Designing a minibinder against an EthD family reductase

The surface this binder covers on its target, an EthD family reductase from Chloroflexota, combines exposed helical side chains with nonpolar strand residues and several arginines.

Target sequence: MKQEFGNALMVVFMEPESGTEREFNEWYNEHHVPERVSVPGILSARRYELADGEGALKYLAIYELENEEVLHSEDYLKNVEESTPMNFPRPKVQRLVYRQSFPESGAYEDKS

Starting binder, 71 residues: QKFKLYEAIRKKLGDVDPDDLENILDVKVLRVEEDDDKGTMTAYYRFTFRDKKGKIITVDVPVTYDDADLI

Predicted starting complex, target first:
């Protein structure tokens, strides 16, 4: 069982081309997420749709990482090379990596 | 299938027998470099295969990934 929290996130904003949204979501949910999360050190992934706001890409994926060095690992790169390819035009992408600054580990929860 | 890696090997070696690329003995990542300005990551691979004469051939190839590759 993978641990719930790590020290980093990969945060990916995406917008598929008009008319390809169904294929984009099917590929992501059925192939891409399970394949990426199988990488040692990628602890979990969650996908979101934009619910409110302007000037932002419609989709968000958040990967919980043990640490940012996971994204330089041989296991990650092998997964990138071997994972199921997109069968639709490449989406617009902004990919960011964040290091947890607070709390030092885990998640802060209300203890009241 | 190792799509970008196979293309990089073909570009480096030129006239490579496709059957040799299907019989890979080893692939190692030697290092990774990021280019923040371009939003890319380059992995330097060491690729080993056996040719049809039984000779072991090792080649080092860079492969560059953009953000869409890395999601």
């Amino acid at each position: 069982m993978k641990q719930e929290f790590g020290n980093a996130l990969m945060v990916v904003f995406m917008e598929p081309e008009s008319g390809t949204e169904r294929e984009f979501n099917e590929w992501y949910n059925e192939h891409h997420v399970p394949e990426r999360v199988s990488v040692p050190g990628i602890l979990s992934a969650r996908r979101y749709e934009l619910a409110d706001g302007e000037g932002a890409l419609k989709y968000l994926a958040i990967y919980e990482l043990e640490n940012e060095e996971v994204l330089h690992s041989e296991d990650y790169l092998k997964n990138v090379e071997e994972s199921t390819p997109m069968n639709f035009p490449r989406p617009k992408v902004q990919r960011l990596v964040y290091r947890q600054s607070f709390p030092e580990s885990g998640a802060y929860e209300d203890k009241s | 299938q190792k799509f970008k890696l196979y293309e990089a090997i073909r570009k480096k070696l030129g006239d490579v027998d496709p059957d040799d690329l299907e019989n890979i003995l080893d692939v190692k990542v030697l290092r990774v470099e990021e280019d923040d300005d371009k939003g890319t990551m380059t992995a330097y691979y060491r690729f080993t295969f056996r040719d049809k004469k039984g000779k072991i051939i090792t080649v080092d190839v860079p492969v560059t990934y953009d953000d869409a590759d890395l999601i």

The target's helical stretch from His72 to Glu82 faces the binder's strands and N-terminus, while the binder's C-terminal loop reaches target Trp27, Arg36, Arg90 and Arg95. All structures and outcomes here are computed, and none has been confirmed by experiment. Each variant makes substitutions in the running best, initially the starting binder, and is compared with it.

1. Problem: Binder Tyr45, on the second strand, only grazes target Leu77 and Glu81. What does Tyr45→Trp do? Solution: It is predicted to stabilize the complex and is carried forward. Trp45 rests against target Leu77, Lys78 and Glu81, while binder Val27 gains packing and a backbone hydrogen bond with Lys78. The larger ring probably bridges a gap to the helix, covering the nonpolar stems of its charged residues.

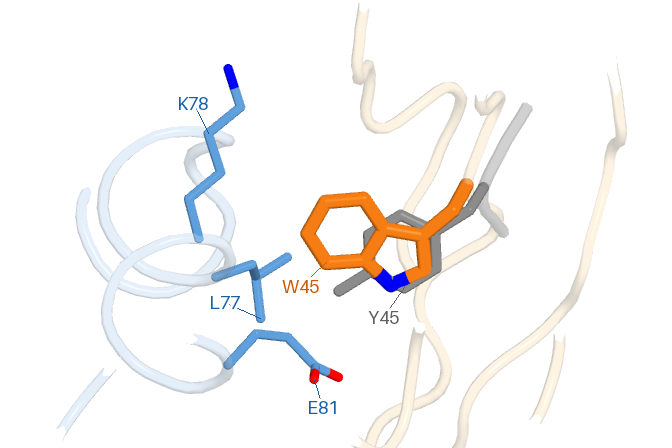
Tyr45→Trp beside target Leu77, Lys78 and Glu81, with the old side chain gray, the new one orange and target residues blue. Only one of the repeated predictions is pictured each time, with dashes for its possible hydrogen bonds; the text follows the consensus of the predictions, so the two can differ.

2. Problem: Binder Gln1 brushes target Val80, Ser83, Pro85 and Arg90, and first-strand Val27 lies against target Lys78. How do Gln1→Ser and Val27→Leu fare together? Solution: The pair brings a predicted gain, and both join the running best. Ser1 only skims target Glu81 and Glu82, while Leu27 keeps the same packing and backbone hydrogen bond with Lys78. These contacts offer no clear explanation, and neither substitution can be credited alone.

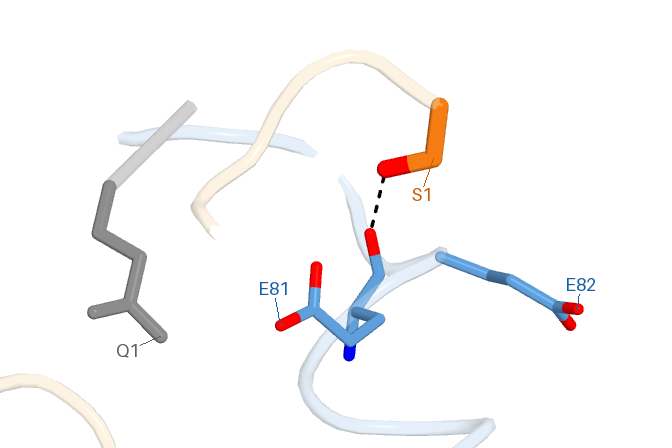
Gln1→Ser near target Glu81 and Glu82, with the old binder laid onto the new pose.

3. Problem: Binder Trp45 covers target Leu77, Lys78 and Glu81. Third-strand Tyr65 began against target Leu77, Val80 and Glu81, hydrogen-bonding to the last. What follows from Trp45→Glu with Tyr65→Lys? Solution: The calculation strongly disfavors the variant, which is dropped. No reliable binding arrangement emerges. Although the new charges could in principle pair with Lys78 and Glu81, removing both rings probably strips too much cover from the helix.

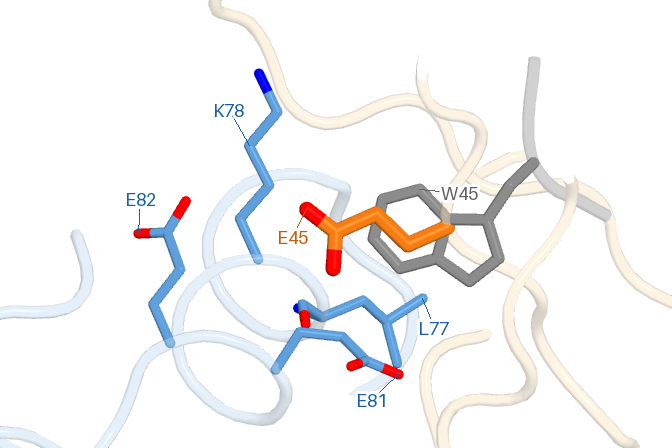
Trp45→Glu near target Leu77, Lys78, Glu81 and Glu82, with the variant laid onto the earlier design's pose.

4. Problem: Binder Leu5, in the first helix, touches target Glu81 and hydrogen-bonds to it through the backbone. First-strand Lys28 hardly reaches target Glu74. Do Leu5→Met and Lys28→Glu help or hurt? Solution: Together they are expected to hurt, so neither is kept. Both positions retain their contacts, but binder Leu27 stops packing against target Lys78. Methionine's flexibility or repulsion between Glu28 and Glu74 could be responsible, and this variant cannot separate them.

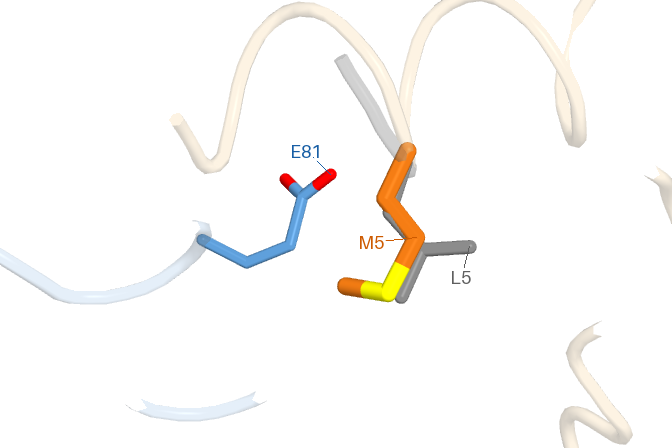
Leu5→Met beside target Glu81.

5. Problem: Binder Asp67, in the C-terminal loop, leans on target Arg95. What comes of lengthening it with Asp67→Glu? Solution: The calculation finds essentially no difference, and Asp67 stays. Glu67 still touches Arg95 and adds a hydrogen bond to its backbone. Binder Lys2 gains contact with target Glu81 as Trp45 loses it, so small gains and losses may cancel.

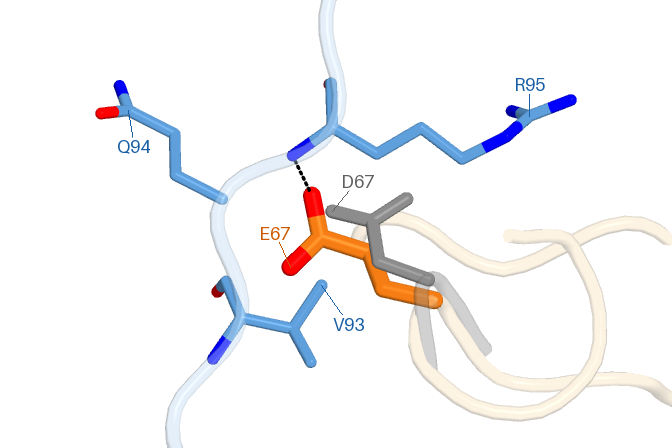
Asp67→Glu beside target Val93, Gln94 and Arg95.

6. Problem: Binder Leu70, in the same loop, nestles against target Tyr76, Val80 and Arg95, and its backbone hydrogen-bonds to Tyr76 and Arg95. What is the effect of Leu70→Pro? Solution: The predicted loss is large, and the variant is set aside. The binder can no longer be placed with confidence. Proline lacks leucine's reach, restricts the backbone and has no amide hydrogen, any of which could unsettle this loop.

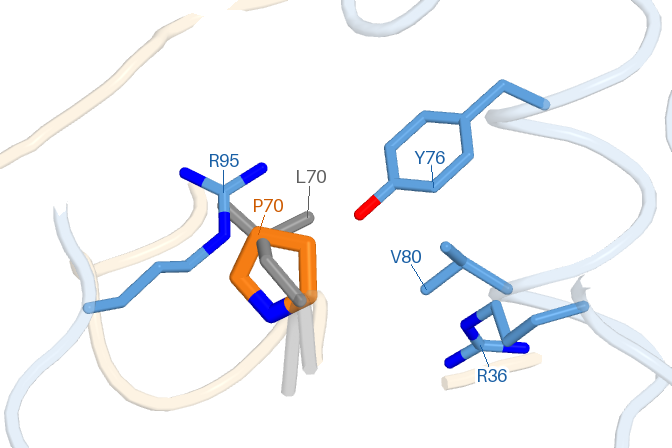
Leu70→Pro with target Arg36, Tyr76, Val80 and Arg95.

7. Problem: Binder Val29, on the first strand, touches target Glu74 and Leu77, with a backbone hydrogen bond to Glu74. Tyr65 lies against the same helix and hydrogen-bonds to target Glu81. How does Val29→Phe with Tyr65→Lys compare? Solution: It is computed to be unfavorable and is not kept. Lys65 touches Val80 and forms a salt bridge with Glu81, but does not reach Leu77. Phe29 keeps the packing without the hydrogen bond. Binder Lys4 and Leu5 pick up target Glu82, while Leu5 loses its bond to Glu81 and Leu27 lets go of target Lys78. This suggests a shifted fit along the helix, which either substitution could cause.

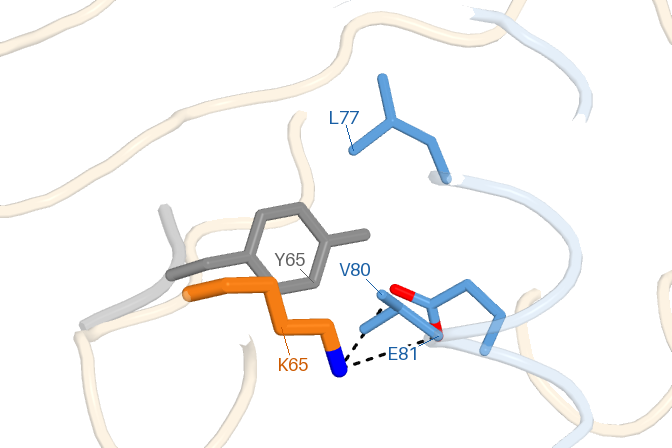
Tyr65→Lys beside target Leu77, Val80 and Glu81.

8. Problem: Binder Leu70 offers target Tyr76, Val80 and Arg95 a mix of side-chain packing and backbone bonds. What happens with Leu70→Ala? Solution: It is predicted to destabilize the complex severely, so leucine remains. Ala70 preserves both backbone hydrogen bonds but packs only against Arg95. Binder Ile71 trades target Trp27 and Val93 for Met14, and Asp69 loses its backbone bond to target Arg36. Leucine's bulk appears to seat the whole tail, which may also explain part of the proline result.

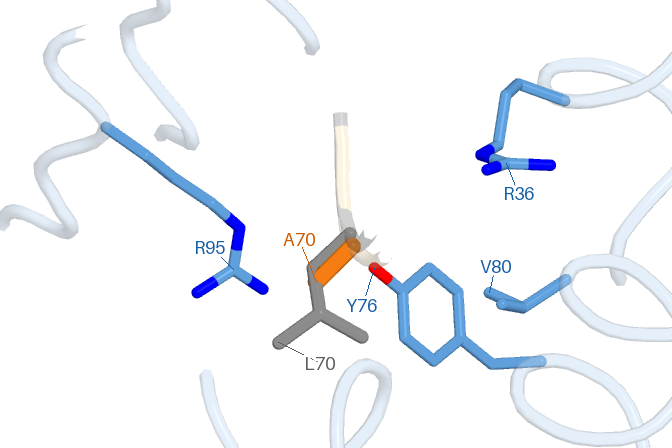
Leu70→Ala with target Arg36, Tyr76, Val80 and Arg95.

9. Problem: Binder Lys2, in the N-terminal loop, has no lasting contact with the target. Does Lys2→Leu matter? Solution: The calculation favors it, and it enters the running best. Leu2 settles against target Glu81. A glutamate has a nonpolar stem as well as a charged tip, and leucine may cover that stem more steadily than a flexible lysine.

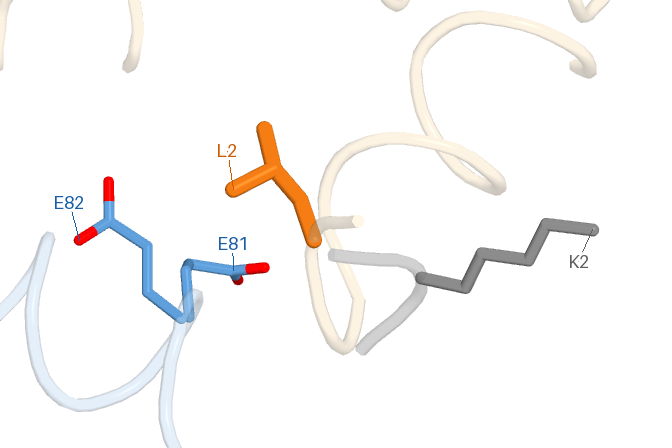
Lys2→Leu near target Glu81 and Glu82.

10. Problem: Binder Leu5 meets target Glu81 through both packing and a backbone hydrogen bond. What does the larger ring of Leu5→Tyr bring? Solution: The result is a predicted loss, and Leu5 stays. Tyr5 keeps both contacts and hydrogen-bonds to target Glu82, while binder Ser1 touches Glu82 and Leu2 gains a backbone bond with Glu81. However, binder Phe3 no longer packs on Glu81, and Ala68 leaves target Val93. The ring may displace its neighbors at a cost the extra bonds do not repay.

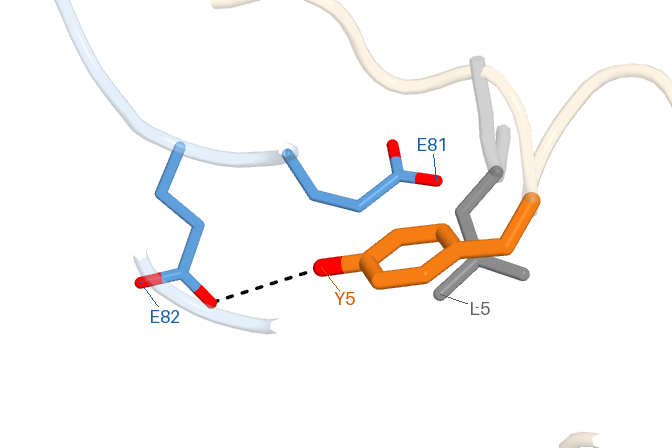
Leu5→Tyr beside target Glu81 and Glu82.

11. Problem: Binder Leu2 now rests on target Glu81. How does the polar substitution Leu2→Asn fare? Solution: It is expected to hurt and is discarded. Asn2 still touches Glu81 and hydrogen-bonds to both the backbone and side chain of target Ser83. Meanwhile binder Phe3 loses its packing and backbone bonds with Glu81, suggesting that the new bonds draw the N-terminus out of position.

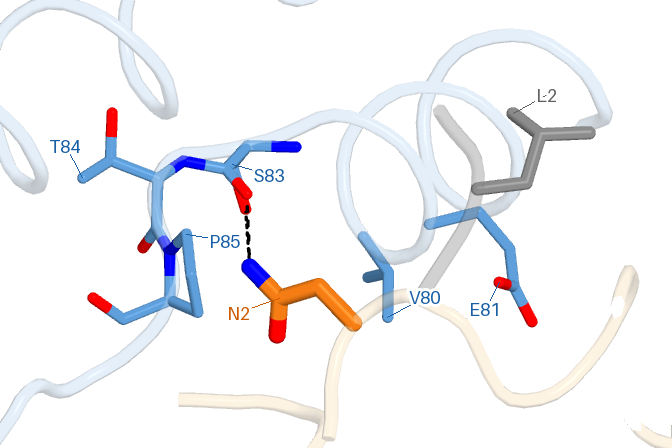
Leu2→Asn near target Val80, Glu81, Ser83, Thr84 and Pro85, with the old binder laid onto the new pose.

12. Problem: Binder Val32, on the first strand, sits against target His72. What results from Val32→Glu? Solution: The calculation disfavors it, leaving valine in place. Glu32 hydrogen-bonds to His72 and packs against it and target Leu77, which binder Met41 also reaches. But binder Glu34 loses its own bond and packing with His72. The new glutamate seems merely to replace an existing partner while bringing charge to a nonpolar contact.

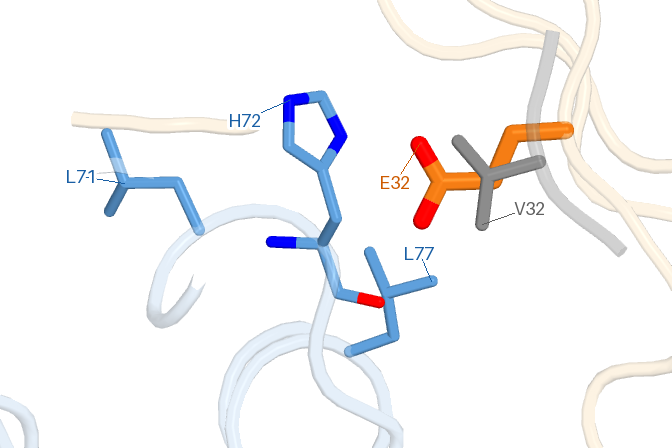
Val32→Glu beside target Leu71, His72 and Leu77.

13. Problem: Binder Leu5 still packs against and hydrogen-bonds to target Glu81. What about its isomer, through Leu5→Ile? Solution: This is computed to be unfavorable, and leucine is retained. Ile5 touches Glu81 without the backbone bond. Binder Phe3 loses its packing and one backbone bond there, and Leu2 moves to target Glu82. Branching next to the backbone probably disturbs the local fit, so shape appears to matter as well as size.

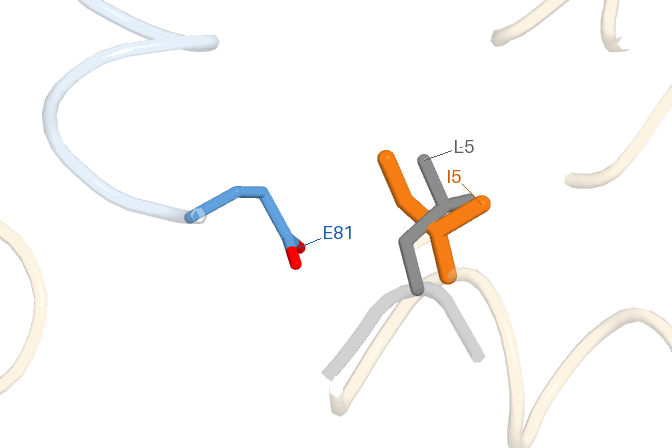
Leu5→Ile beside target Glu81.

14. Problem: The side chain that binder Leu5 lays against target Glu81 is nonpolar. What does Leu5→Asn do? Solution: It is expected to hurt badly and is not adopted. Asn5 makes no steady target contact, and binder Phe3 loses both packing and backbone bonds with Glu81. Taken with the other variants here, this suggests that leucine's shape and nonpolar character together hold the N-terminus around that glutamate.

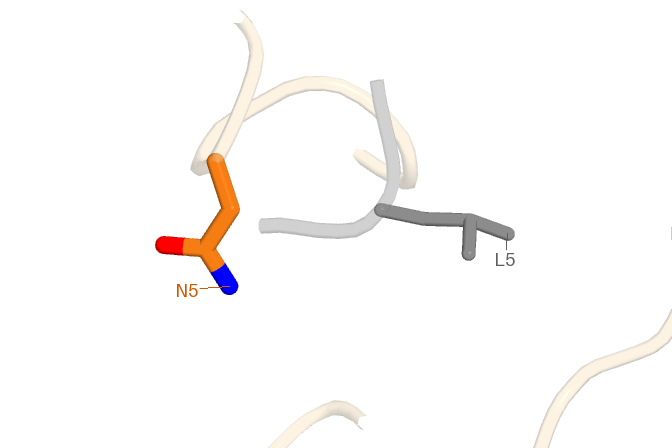
Leu5→Asn, with the old binder laid onto the new pose.

15. Problem: Binder Trp45 spans target Leu77, Lys78 and Glu81. How does Trp45→Phe compare? Solution: It is predicted to destabilize the complex, so tryptophan stays. Phe45 reaches only Leu77. Binder Leu2 also loses target Glu81, and Asp69 its backbone bond to target Arg36. Like the original tyrosine, a single ring seems too small to span this patch.

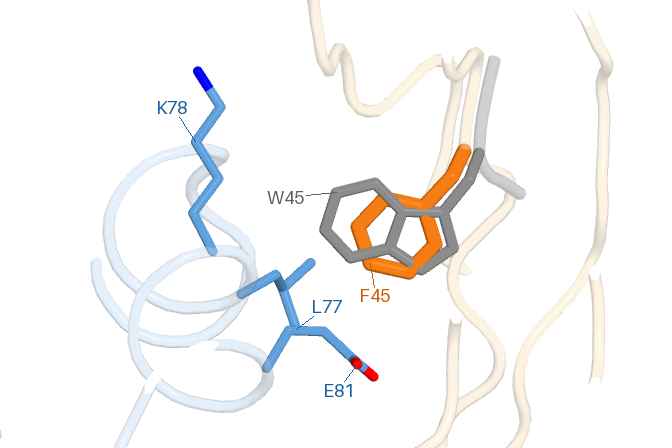
Trp45→Phe beside target Leu77, Lys78 and Glu81.

16. Problem: In the binder's tail, Ala68 touches target Val93, while Asp69 forms a salt bridge with target Arg90 and a backbone bond with target Arg36. What do Ala68→Met and Asp69→Met do together? Solution: They bring a large predicted loss and are dropped. Met68 spreads over target Met14, Met86, Arg90, Pro91 and Val93. Met69 keeps the Arg36 bond but gives up the salt bridge, although binder Asp67 gains one with target Arg95. Farther away, binder Phe3 and Leu5 lose contacts with target Glu81, and Leu27 its bond to target Lys78. The lost charge or the added bulk may shift the binder, but their effects cannot be separated.

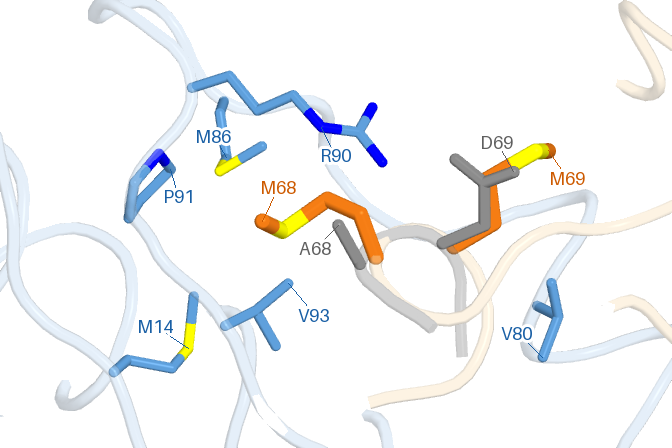
Ala68→Met and Asp69→Met among target Met14, Val80, Met86, Arg90, Pro91 and Val93.

The overall best is variant 9, carrying Gln1→Ser, Lys2→Leu, Val27→Leu and Tyr45→Trp. It is strongly favored over the starting binder by the calculation, and its interface is predicted with confidence.

Final sequence: SLFKLYEAIRKKLGDVDPDDLENILDLKVLRVEEDDDKGTMTAYWRFTFRDKKGKIITVDVPVTYDDADLI

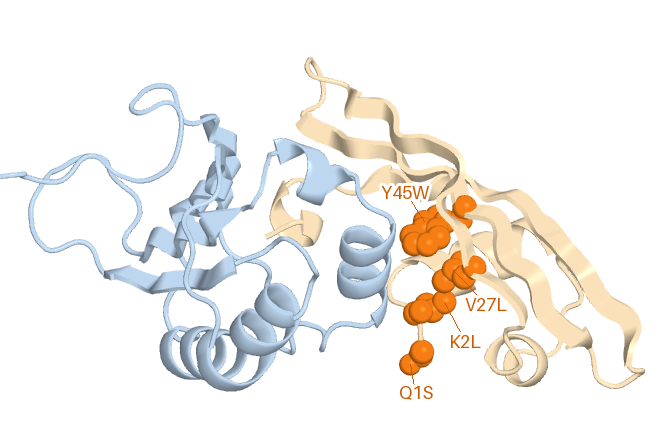
The final complex, with the target pale blue, the binder pale orange and side chains that differ from the start as orange spheres.

For this target, the predictions favor broad nonpolar cover over its Leu77, Lys78 and Glu81. On the binder, that means tryptophan at position 45 and leucines at 2 and 5, with the backbone of residues 3 to 5 hydrogen-bonding to Glu81. At the tail, they favor a full-sized leucine at 70 against target Tyr76, Val80 and Arg95. Near target His72, they prefer binder Val32 beside the hydrogen-bonding Glu34. Binder Val29, Tyr65, Ala68 and the salt-bridging Asp69 look worth keeping, though each was changed only in a pair, while position 67 accepts either acid.

The predictions argue against shrinking binder positions 45 or 70, putting proline at 70, reshaping Leu5, or adding polar contacts that displace existing ones.